# Fitting an antibody to a DUF982 protein, one side chain at a time

A phenylalanine sits on a helix of our target, the DUF982 domain-containing protein from Mesorhizobium. Around its aromatic ring lie aliphatic side chains, a lysine, a glutamate and a short loop. What should an antibody offer such a surface?

Target sequence: MIDRMNIDPALYPSDLEALKRIFIQVCQEGHLIAGSPQAERLAADLVRLFQSGMNDETMLLIAARARHQDLKPTG

Starting antibody Fv: VH: EVTLKESGPALVKPTQTLTLTCTFSGFSLSTSVSGVGWIRQPPGKALEWLANIWGENIKDYNPSLKNRLTISKDTSKNQVVLTMTNMDPVDTATYYCARILVFIIAVWGQGTMVTVSS VL: DIQMTQSPSSLSASVGDRVTITCLASEDIDNNLAWYQQKPGKAPKLLIYAASKLQSGVPSRFSGSGSGTDYTLTISSLQPEDFATYYCQQYSYSSSTFGGGTKVEIK

Co-folded model of the target and the binder:
């Protein structure tokens, strides 16, 4: 039995896989160093969004991009 | 900036228990995907993973060493502690603590050399 | 318990050479693989995670490829600062295993 999955019931194995995909993609797009404070905020926000009931991967990716990438339109 | 620093004895006698402390800054152990791990490296040899601890007190141990290892945390001090019992000369190694985020070992401490000798 | 077989254990190369290093996992690890560089007396440094994703700040001459059980690190044009030992690592949910290392030496 994998104790990790039993301790966090809001994060099923499929949720963890989606979290990993989104985390990797946003880190690459935003040039975030994995393990940096910025990447930590991204990972924490993803956990928070999953726990709040947002489990659509496309919507999570959009939310993560908006909060953790400097992709603002030129103004 | 994320930093980690290992501290503990440089010399341990066979059969004694090793206690190592990792003091970290620049992150927290607040979620199940935010963690600290321990890895060792005997002189001239490969890296060997020992244990992880995560937010919500989730712990993982190397199965071959599980009965000798205990990992714990003190979040008020930003510290993680590794205890390894019944030390033997083959356990002589540099011991590293490291920042793990979403299972990726991203930032390593400088390491501390522990020699196990009579 | 997942075994990681890394090859070669050592190699000699010249500046400008293309270098390839291979890791074979005993079972499918689903791209949960990282590559590290370690210079003498120093801690390892993360180069690549998720098999092929370059850590920010790592030179683009480093690349990773593979899937399933077979993974490769490539240095497209070796530089003087690339002489080091390289390790692969699988990082599944509850365990982690390193390869035996590949020492890259100057020819």
């Amino acid at each position: 039995m994998i104790d990790r999955m039993n301790i966090d019931p809001a994060l099923y194995p499929s949720d963890l896989e989606a979290l990993k995909r989104i985390f990797i993609q946003v880190c690459q797009e935003g040039h975030l160093i994995a393990g940096s404070p910025q990447a930590e905020r991204l990972a924490a926000d993803l956990v928070r969004l999953f726990q709040s009931g947002m489990n659509d991967e496309t919507m999570l990716l959009i939310a993560a991009r908006a909060r953790h990438q400097d992709l603002k339109p030129t103004g | 900036e994320v930093t980690l620093k290992e501290s503990g004895p440089a010399l341990v006698k066979p059969t004694q228990t090793l206690t190592l402390t990792c003091t970290f800054s620049g992150f927290s152990l607040s979620t199940s995907v935010s963690g600290v791990g321990w890895i060792r490296q005997p002189p001239g040899k490969a890296l060997e993973w020992l244990a992880n601890i995560w937010g919500e007190n989730i712990k993982d141990y190397n199965p071959s060493l599980k009965n000798r290892l205990t990992i714990s945390k003190d979040t008020s001090k930003n510290q993680v502690v590794l205890t390894m019992t019944n030390m033997d000369p083959v356990d002589t190694a540099t011991y590293y603590c490291a920042r793990i985020l979403v299972f990726i070992i991203a930032v390593w401490g400088q390491g501390t050399m522990v020699t196990v000798s009579s | 318990d997942i075994q990681m077989t890394q090859s070669p254990s050592s190699l000699s190369a010249s500046v400008g050479d293309r270098v390839t290093i291979t890791c074979l996992a005993s079972e499918d690890i689903d791209n949960n693989l990282a590559w590290y560089q370690q210079k003498p007396g120093k801690a390892p440094k993360l180069l690549i995670y998720a098999a092929s994703k370059l850590q920010s700040g790592v030179p683009s001459r480093f690349s990773g490829s593979g899937s399933g059980t077979d993974y490769t690190l490539t240095i497209s044009s070796l530089q003087p600062e690339d002489f080091a030992t390289y390790y692969c690592q699988q990082y599944s949910y509850s365990s982690s295993t390193f390869g035996g290392g590949t020492k890259v030496e100057i020819k």

All structures and outcomes here are computed, so experiments could tell a different story. Residues are numbered sequentially along each chain, not by an antibody scheme. Each candidate is built from the best design so far and compared with it.

## 1. Heavy-chain I58W and A106Y

Let's talk about heavy-chain I58W and A106Y. I58, in CDR-H2, has no steady contact, while A106, in CDR-H3, rests against target A34. The pair is predicted to hurt binding.

The complex cannot be modelled reliably. Tyrosine may be too bulky beside the target's loop, though the tryptophan could also be responsible. The starting design stays.

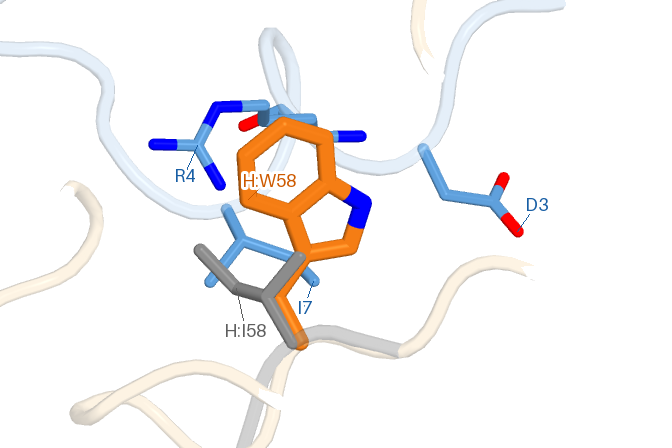
Heavy-chain I58W laid onto the earlier pose near target D3, R4 and I7, with the old side chain gray, the new one orange and target residues blue. Throughout, dashed lines are the polar contacts of just the one model drawn; the text counts only contacts that most of the models share.

## 2. Heavy-chain S28M

In CDR-H1, heavy-chain S28 hydrogen-bonds to target E40 through both backbone and side chain. The mutation S28M weakens predicted binding.

No dependable pose emerges. Methionine has no hydroxyl to offer the carboxylate, which may explain the loss, and serine is kept.

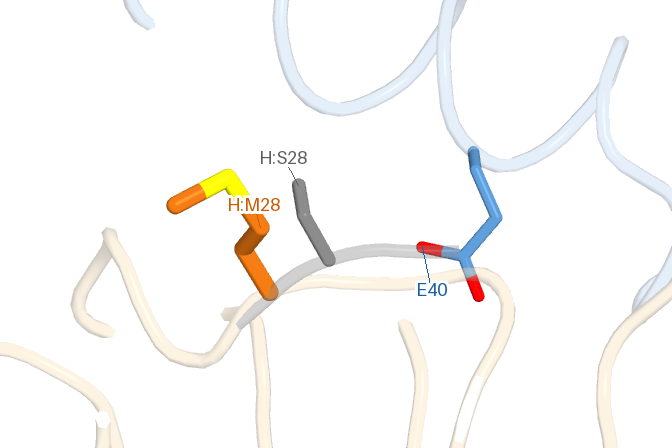
Heavy-chain S28M beside target E40.

## 3. Light-chain Q55W and Y93K

Light-chain Q55, in CDR-L2, lies against target I33 and A34 and hydrogen-bonds to the A34 backbone. Y93, in CDR-L3, hydrogen-bonds to target E17. Carrying Q55W and Y93K, the binder is expected to bind less well than the best design so far.

Its placement is uncertain. Tryptophan probably cannot copy glutamine's fit against the loop, but the two effects cannot be separated. Both mutations are dropped.

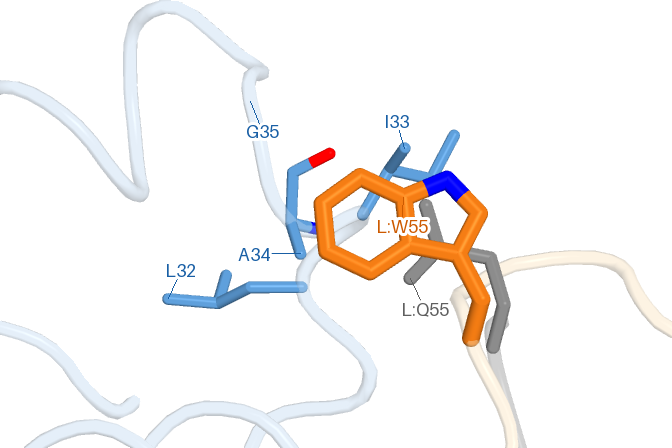
Light-chain Q55W laid onto the earlier pose, with target L32, I33, A34 and G35.

## 4. Heavy-chain S32T and I58D

Heavy-chain S32, in CDR-H1, only grazes target L11, and heavy-chain I58 has no stable partner. The predicted binding call for S32T with I58D is roughly no change.

T32 now packs against target L11, while D58 stays unengaged. Heavy-chain V2 and V107 pick up target E40 and G35 respectively, but heavy-chain S28 loses its backbone bond to E40 and T31 leaves target A44. These shifts may simply cancel, and neither mutation is kept.

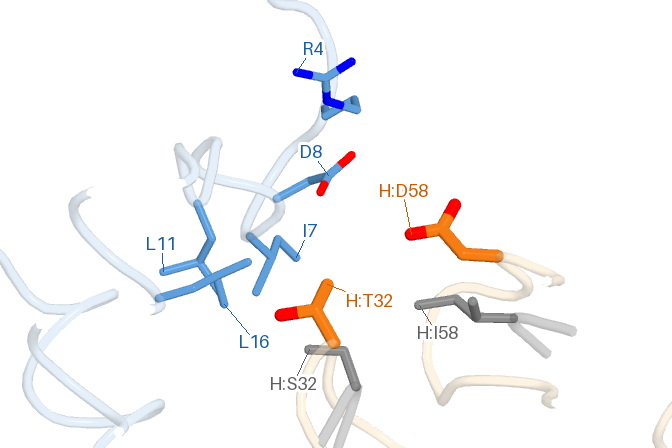
Heavy-chain S32T and I58D with target R4, I7, D8, L11 and L16.

## 5. Heavy-chain I58N and D60Y

Next are heavy-chain I58N and D60Y, at CDR-H2 positions with no lasting hold on the target. Predicted affinity: improved.

Neither new residue makes a steady contact either. Elsewhere, heavy-chain V2 gains target E40, while heavy-chain S28 loses its backbone bond to E40 and T31 parts from target A44. The contacts do not explain the gain, but this becomes the best design so far.

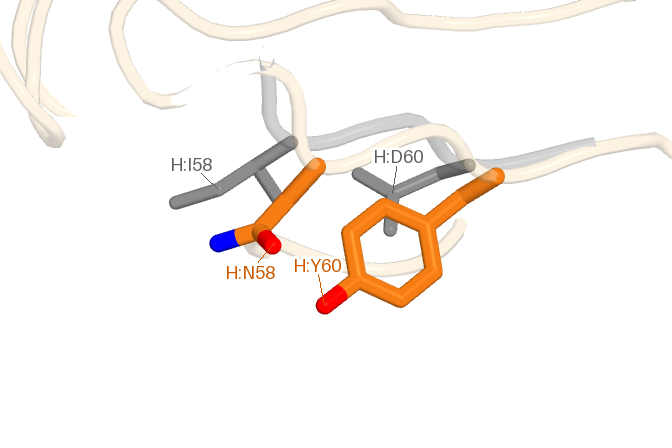
Heavy-chain I58N and D60Y, with the old binder laid onto the new pose and no target residue near enough to draw.

## 6. Heavy-chain R99H and F103L

In CDR-H3, heavy-chain R99 forms a salt bridge with target E40, and F103 leans on target L16 and K20. The modelled effect of R99H with F103L is impaired binding.

H99 still hydrogen-bonds to E40, but a mostly neutral histidine is probably a poor substitute for arginine's charge. L103 merely brushes target E17 and K20. Either change could contribute, and both are set aside.

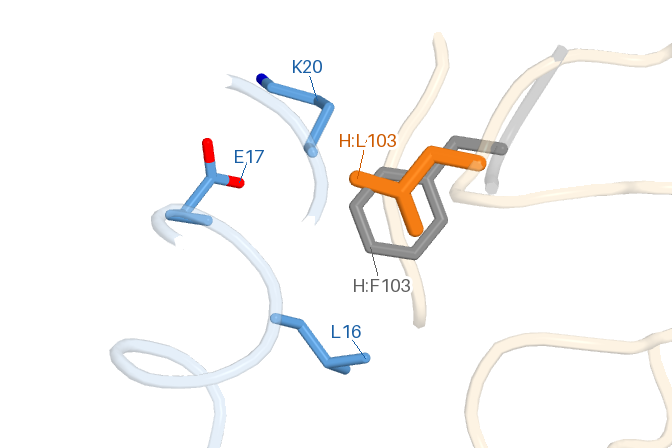
Heavy-chain F103L with target L16, E17 and K20.

## 7. Heavy-chain A106R and light-chain S56V

Let's turn to heavy-chain A106R and light-chain S56V. A106 touches target A34, while S56, in CDR-L2, sits against target H31 and I33 and hydrogen-bonds to the H31 backbone. The pair is predicted to hurt binding badly.

There is no trustworthy pose to inspect. Arginine may crowd the loop, and valine lacks serine's hydrogen-bonding hydroxyl, so both are suspects. Neither is carried forward.

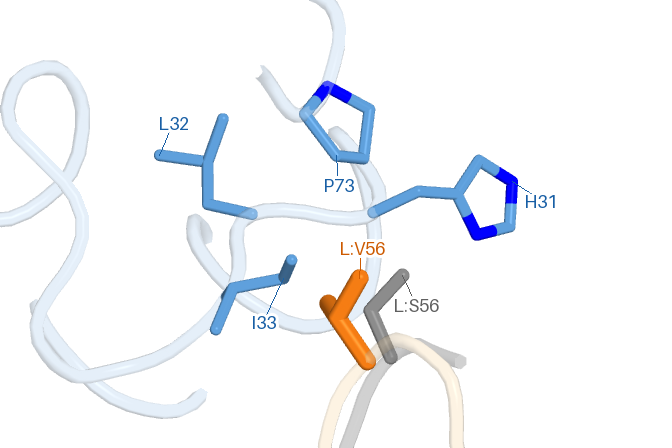
Light-chain S56V laid onto the earlier pose, with target H31, L32, I33 and P73.

## 8. Heavy-chain R99Y

Here heavy-chain R99, the salt-bridge partner of target E40, changes alone. R99Y in the binder greatly weakens computed binding.

The antibody finds no convincing position. Tyrosine cannot supply a positive charge, and together with the histidine candidate this suggests that E40 needs more than a hydrogen-bond donor here. Arginine stays.

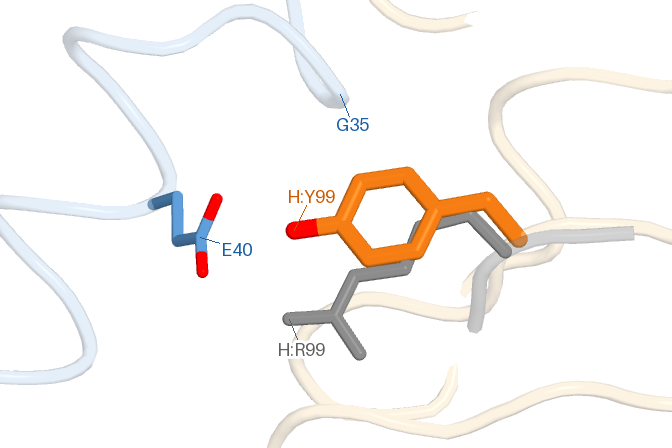
Heavy-chain R99Y with target G35 and E40.

## 9. Heavy-chain S34V and light-chain K53N

Heavy-chain S34, in CDR-H1, has no regular target contact, whereas light-chain K53, in CDR-L2, lies along target I24 and Q28. With S34V and K53N, the binder is predicted to fall far behind the best design so far.

The new contacts cannot be read with confidence. Asparagine may be too short to replace lysine's hydrocarbon stem, or valine may disturb the heavy-chain loops. The pair is discarded.

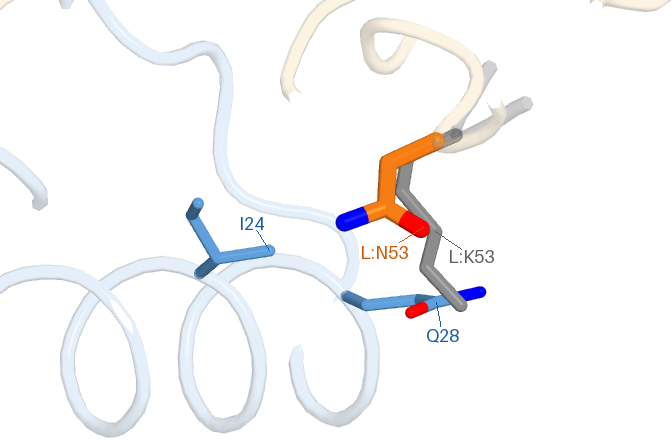
Light-chain K53N with target I24 and Q28.

## 10. Heavy-chain V107W and light-chain S56M

Heavy-chain V107, in CDR-H3, rests on target G35. Light-chain S56 holds the backbone of target H31 and packs against H31 and I33. The computed binding call for V107W with S56M is a large loss.

The pose is unresolved. Both mutations add bulk against the same target loop, so crowding is plausible, although neither can be blamed alone. The smaller residues remain.

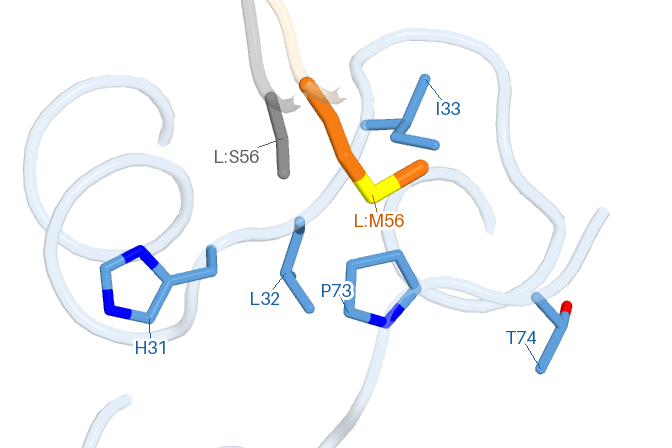
Light-chain S56M laid onto the earlier pose, with target H31, L32, I33, P73 and T74.

## 11. Heavy-chain V102F

Next comes heavy-chain V102F, replacing a CDR-H3 valine that touches target K20 and F23. Expected affinity: improved.

F102 keeps those partners and also reaches target L19 and A43, while neighbouring heavy-chain L101 lets go of target A39. The larger ring probably fills this mostly hydrophobic patch more completely. V102F joins the best design so far.

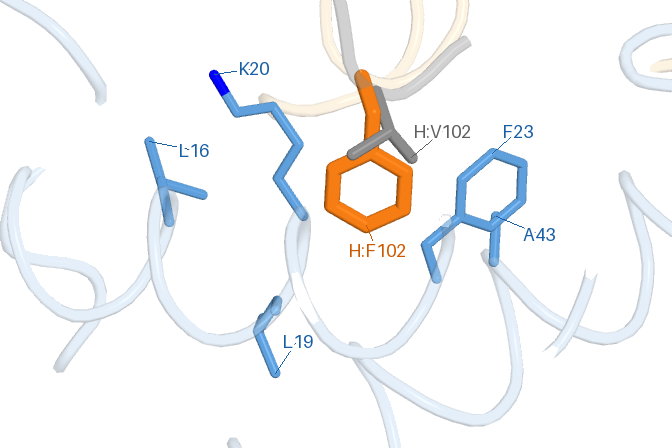
Heavy-chain V102F with target L16, L19, K20, F23 and A43.

## 12. Light-chain L54N

Light-chain L54, in CDR-L2, hydrogen-bonds to target Q28 through its backbone. For binding, L54N is a predicted wash.

N54 makes the same bond. A main-chain contact can survive a change of side chain, which likely explains the indifference. Leucine is retained.

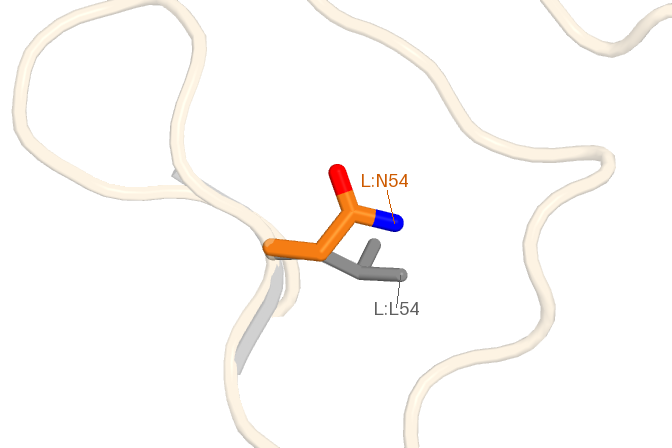
Light-chain L54N, with no target residue near enough to draw.

## 13. Heavy-chain A106L

Let's look at heavy-chain A106L, which replaces the alanine lying against target A34. It is predicted to hurt binding severely.

L106 still touches A34, but the pose shifts: heavy-chain V107 loses target G35, and light-chain Q55 loses target I33. Leucine seems to act as a wedge, consistent with the tyrosine and arginine candidates at this position. It is not kept.

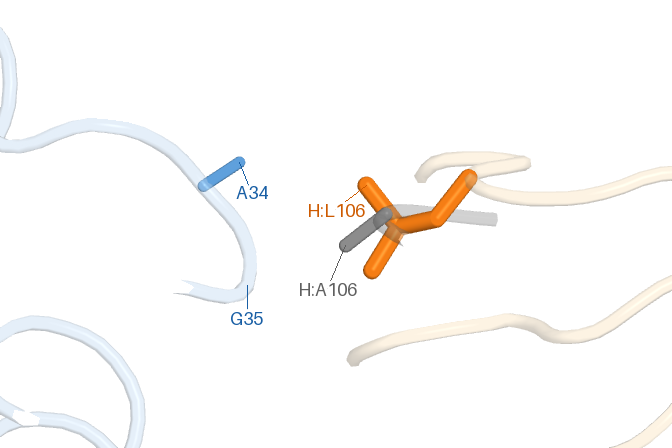
Heavy-chain A106L with target A34 and G35.

## 14. Light-chain Y93F

In the best design so far, light-chain Y93 no longer has a steady target partner. Removing its hydroxyl with Y93F leaves predicted binding about as it is.

F93 is equally unengaged, so there is probably little for the missing hydroxyl to cost. Tyrosine stays.

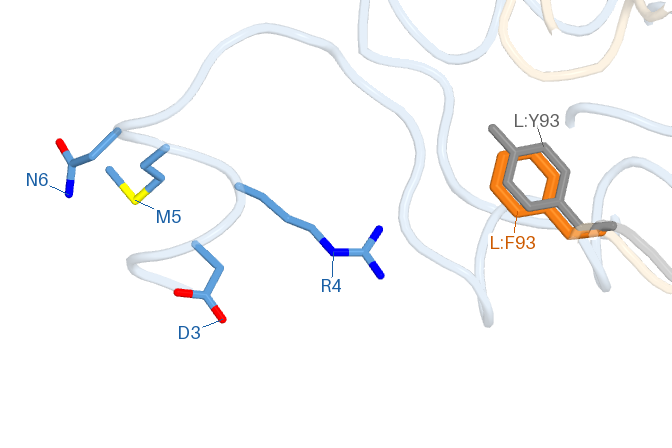
Light-chain Y93F with target D3, R4, M5 and N6.

## 15. Heavy-chain F103G and A106T

Heavy-chain F103 packs against target L16 and K20, and heavy-chain A106 against target A34. Carrying F103G and A106T, the binder is predicted to improve on the best design so far.

G103 has no stable contact, and T106 keeps A34. Meanwhile heavy-chain I104 gains target I24, and light-chain Y93 gains target L16. Glycine may let CDR-H3 settle differently, and compact threonine apparently fits where leucine does not. The credit cannot be divided, and both mutations are carried forward.

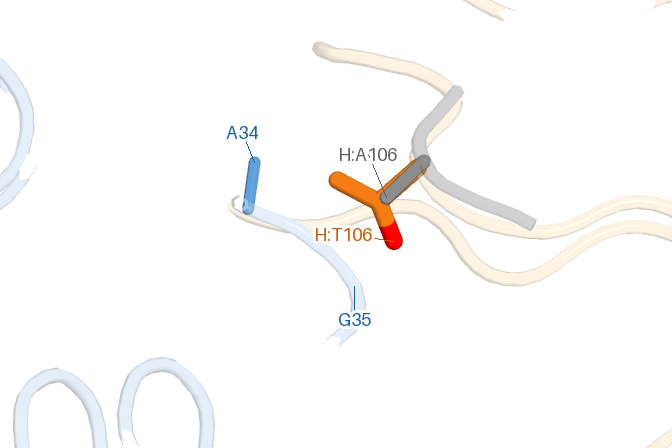
Heavy-chain A106T with target A34 and G35.

## 16. Heavy-chain F102Q and light-chain Y49A

Heavy-chain F102 contacts target L19, K20, F23 and A43. Light-chain Y49, a framework residue, rests on target I24 and hydrogen-bonds to Q28. The modelled binding call for F102Q with Y49A is a large loss.

No credible pose is found. Removing both rings probably strips away hydrophobic packing, though each mutation's share is unknown. Neither is adopted.

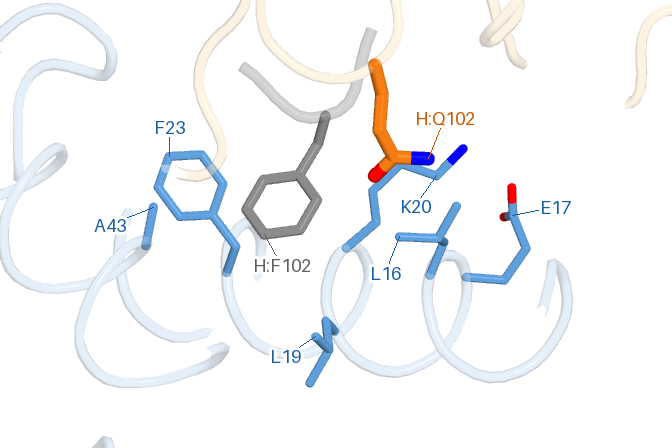
Heavy-chain F102Q laid onto the earlier pose, with target L16, E17, L19, K20, F23 and A43.

## 17. Light-chain Y49W

Now take light-chain Y49W, replacing the tyrosine that meets target I24 and Q28. Predicted affinity: much worse.

W49 packs against target C27 and A34 instead, without the Q28 bond, and the pose moves. Heavy-chain F27, I104 and V107 lose target E40, I24 and G35 respectively, while heavy-chain T106 picks up G35. Together with the alanine candidate, this suggests that tyrosine's particular size and hydroxyl suit the spot. The mutation is dropped.

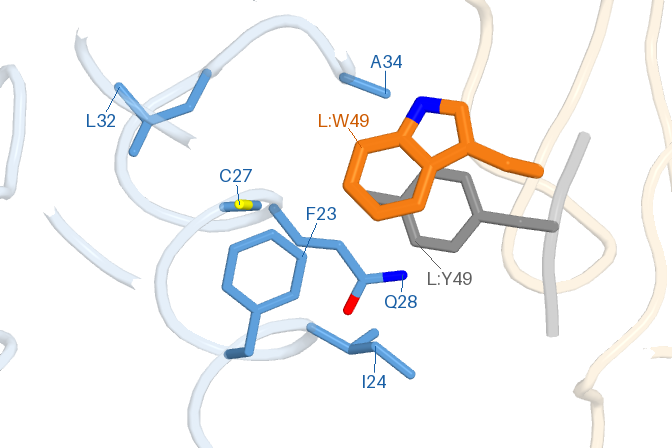
Light-chain Y49W with target F23, I24, C27, Q28, L32 and A34.

## What this target wants from a binder

The overall best is candidate 15, which carries heavy-chain I58N, D60Y, V102F, F103G and A106T with an unchanged light chain. Its predicted binding is far better than the start's, and its interface is modelled with confidence.

Final sequence: VH: EVTLKESGPALVKPTQTLTLTCTFSGFSLSTSVSGVGWIRQPPGKALEWLANIWGENNKYYNPSLKNRLTISKDTSKNQVVLTMTNMDPVDTATYYCARILFGIITVWGQGTMVTVSS VL: DIQMTQSPSSLSASVGDRVTITCLASEDIDNNLAWYQQKPGKAPKLLIYAASKLQSGVPSRFSGSGSGTDYTLTISSLQPEDFATYYCQQYSYSSSTFGGGTKVEIK

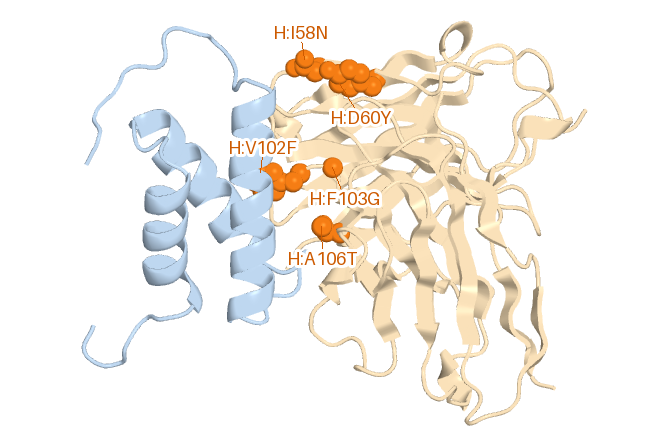
The whole final complex, with the target pale blue, the binder pale orange and side chains that differ from the start as orange spheres.

In CDR-H3, the predictions favor a positive charge, heavy-chain R99, opposite target E40, and hydrophobic heavy-chain L101 and F102 against target F23 and A43. Heavy-chain I104 covers target I24, while compact heavy-chain T106 and V107 meet the loop at target A34 and G35. Heavy-chain F103G with A106T, and I58N with D60Y, are supported only as pairs.

On the light chain, they favor Y49 and the long side chain of K53 against target I24 and Q28, with polar Q55 and S56 bonding to the backbone of the target's loop. The evidence for K53, Q55 and S56 comes only from paired mutations. Light-chain positions 54 and 93 tolerate the single substitutions tried.

The predictions argue against removing the charge at heavy-chain 99, putting methionine at heavy-chain 28 or enlarging light-chain Y49 to tryptophan. They favor extra bulk beside target F23, at heavy-chain 102, and compact side chains against the target's loop, especially at heavy-chain 106.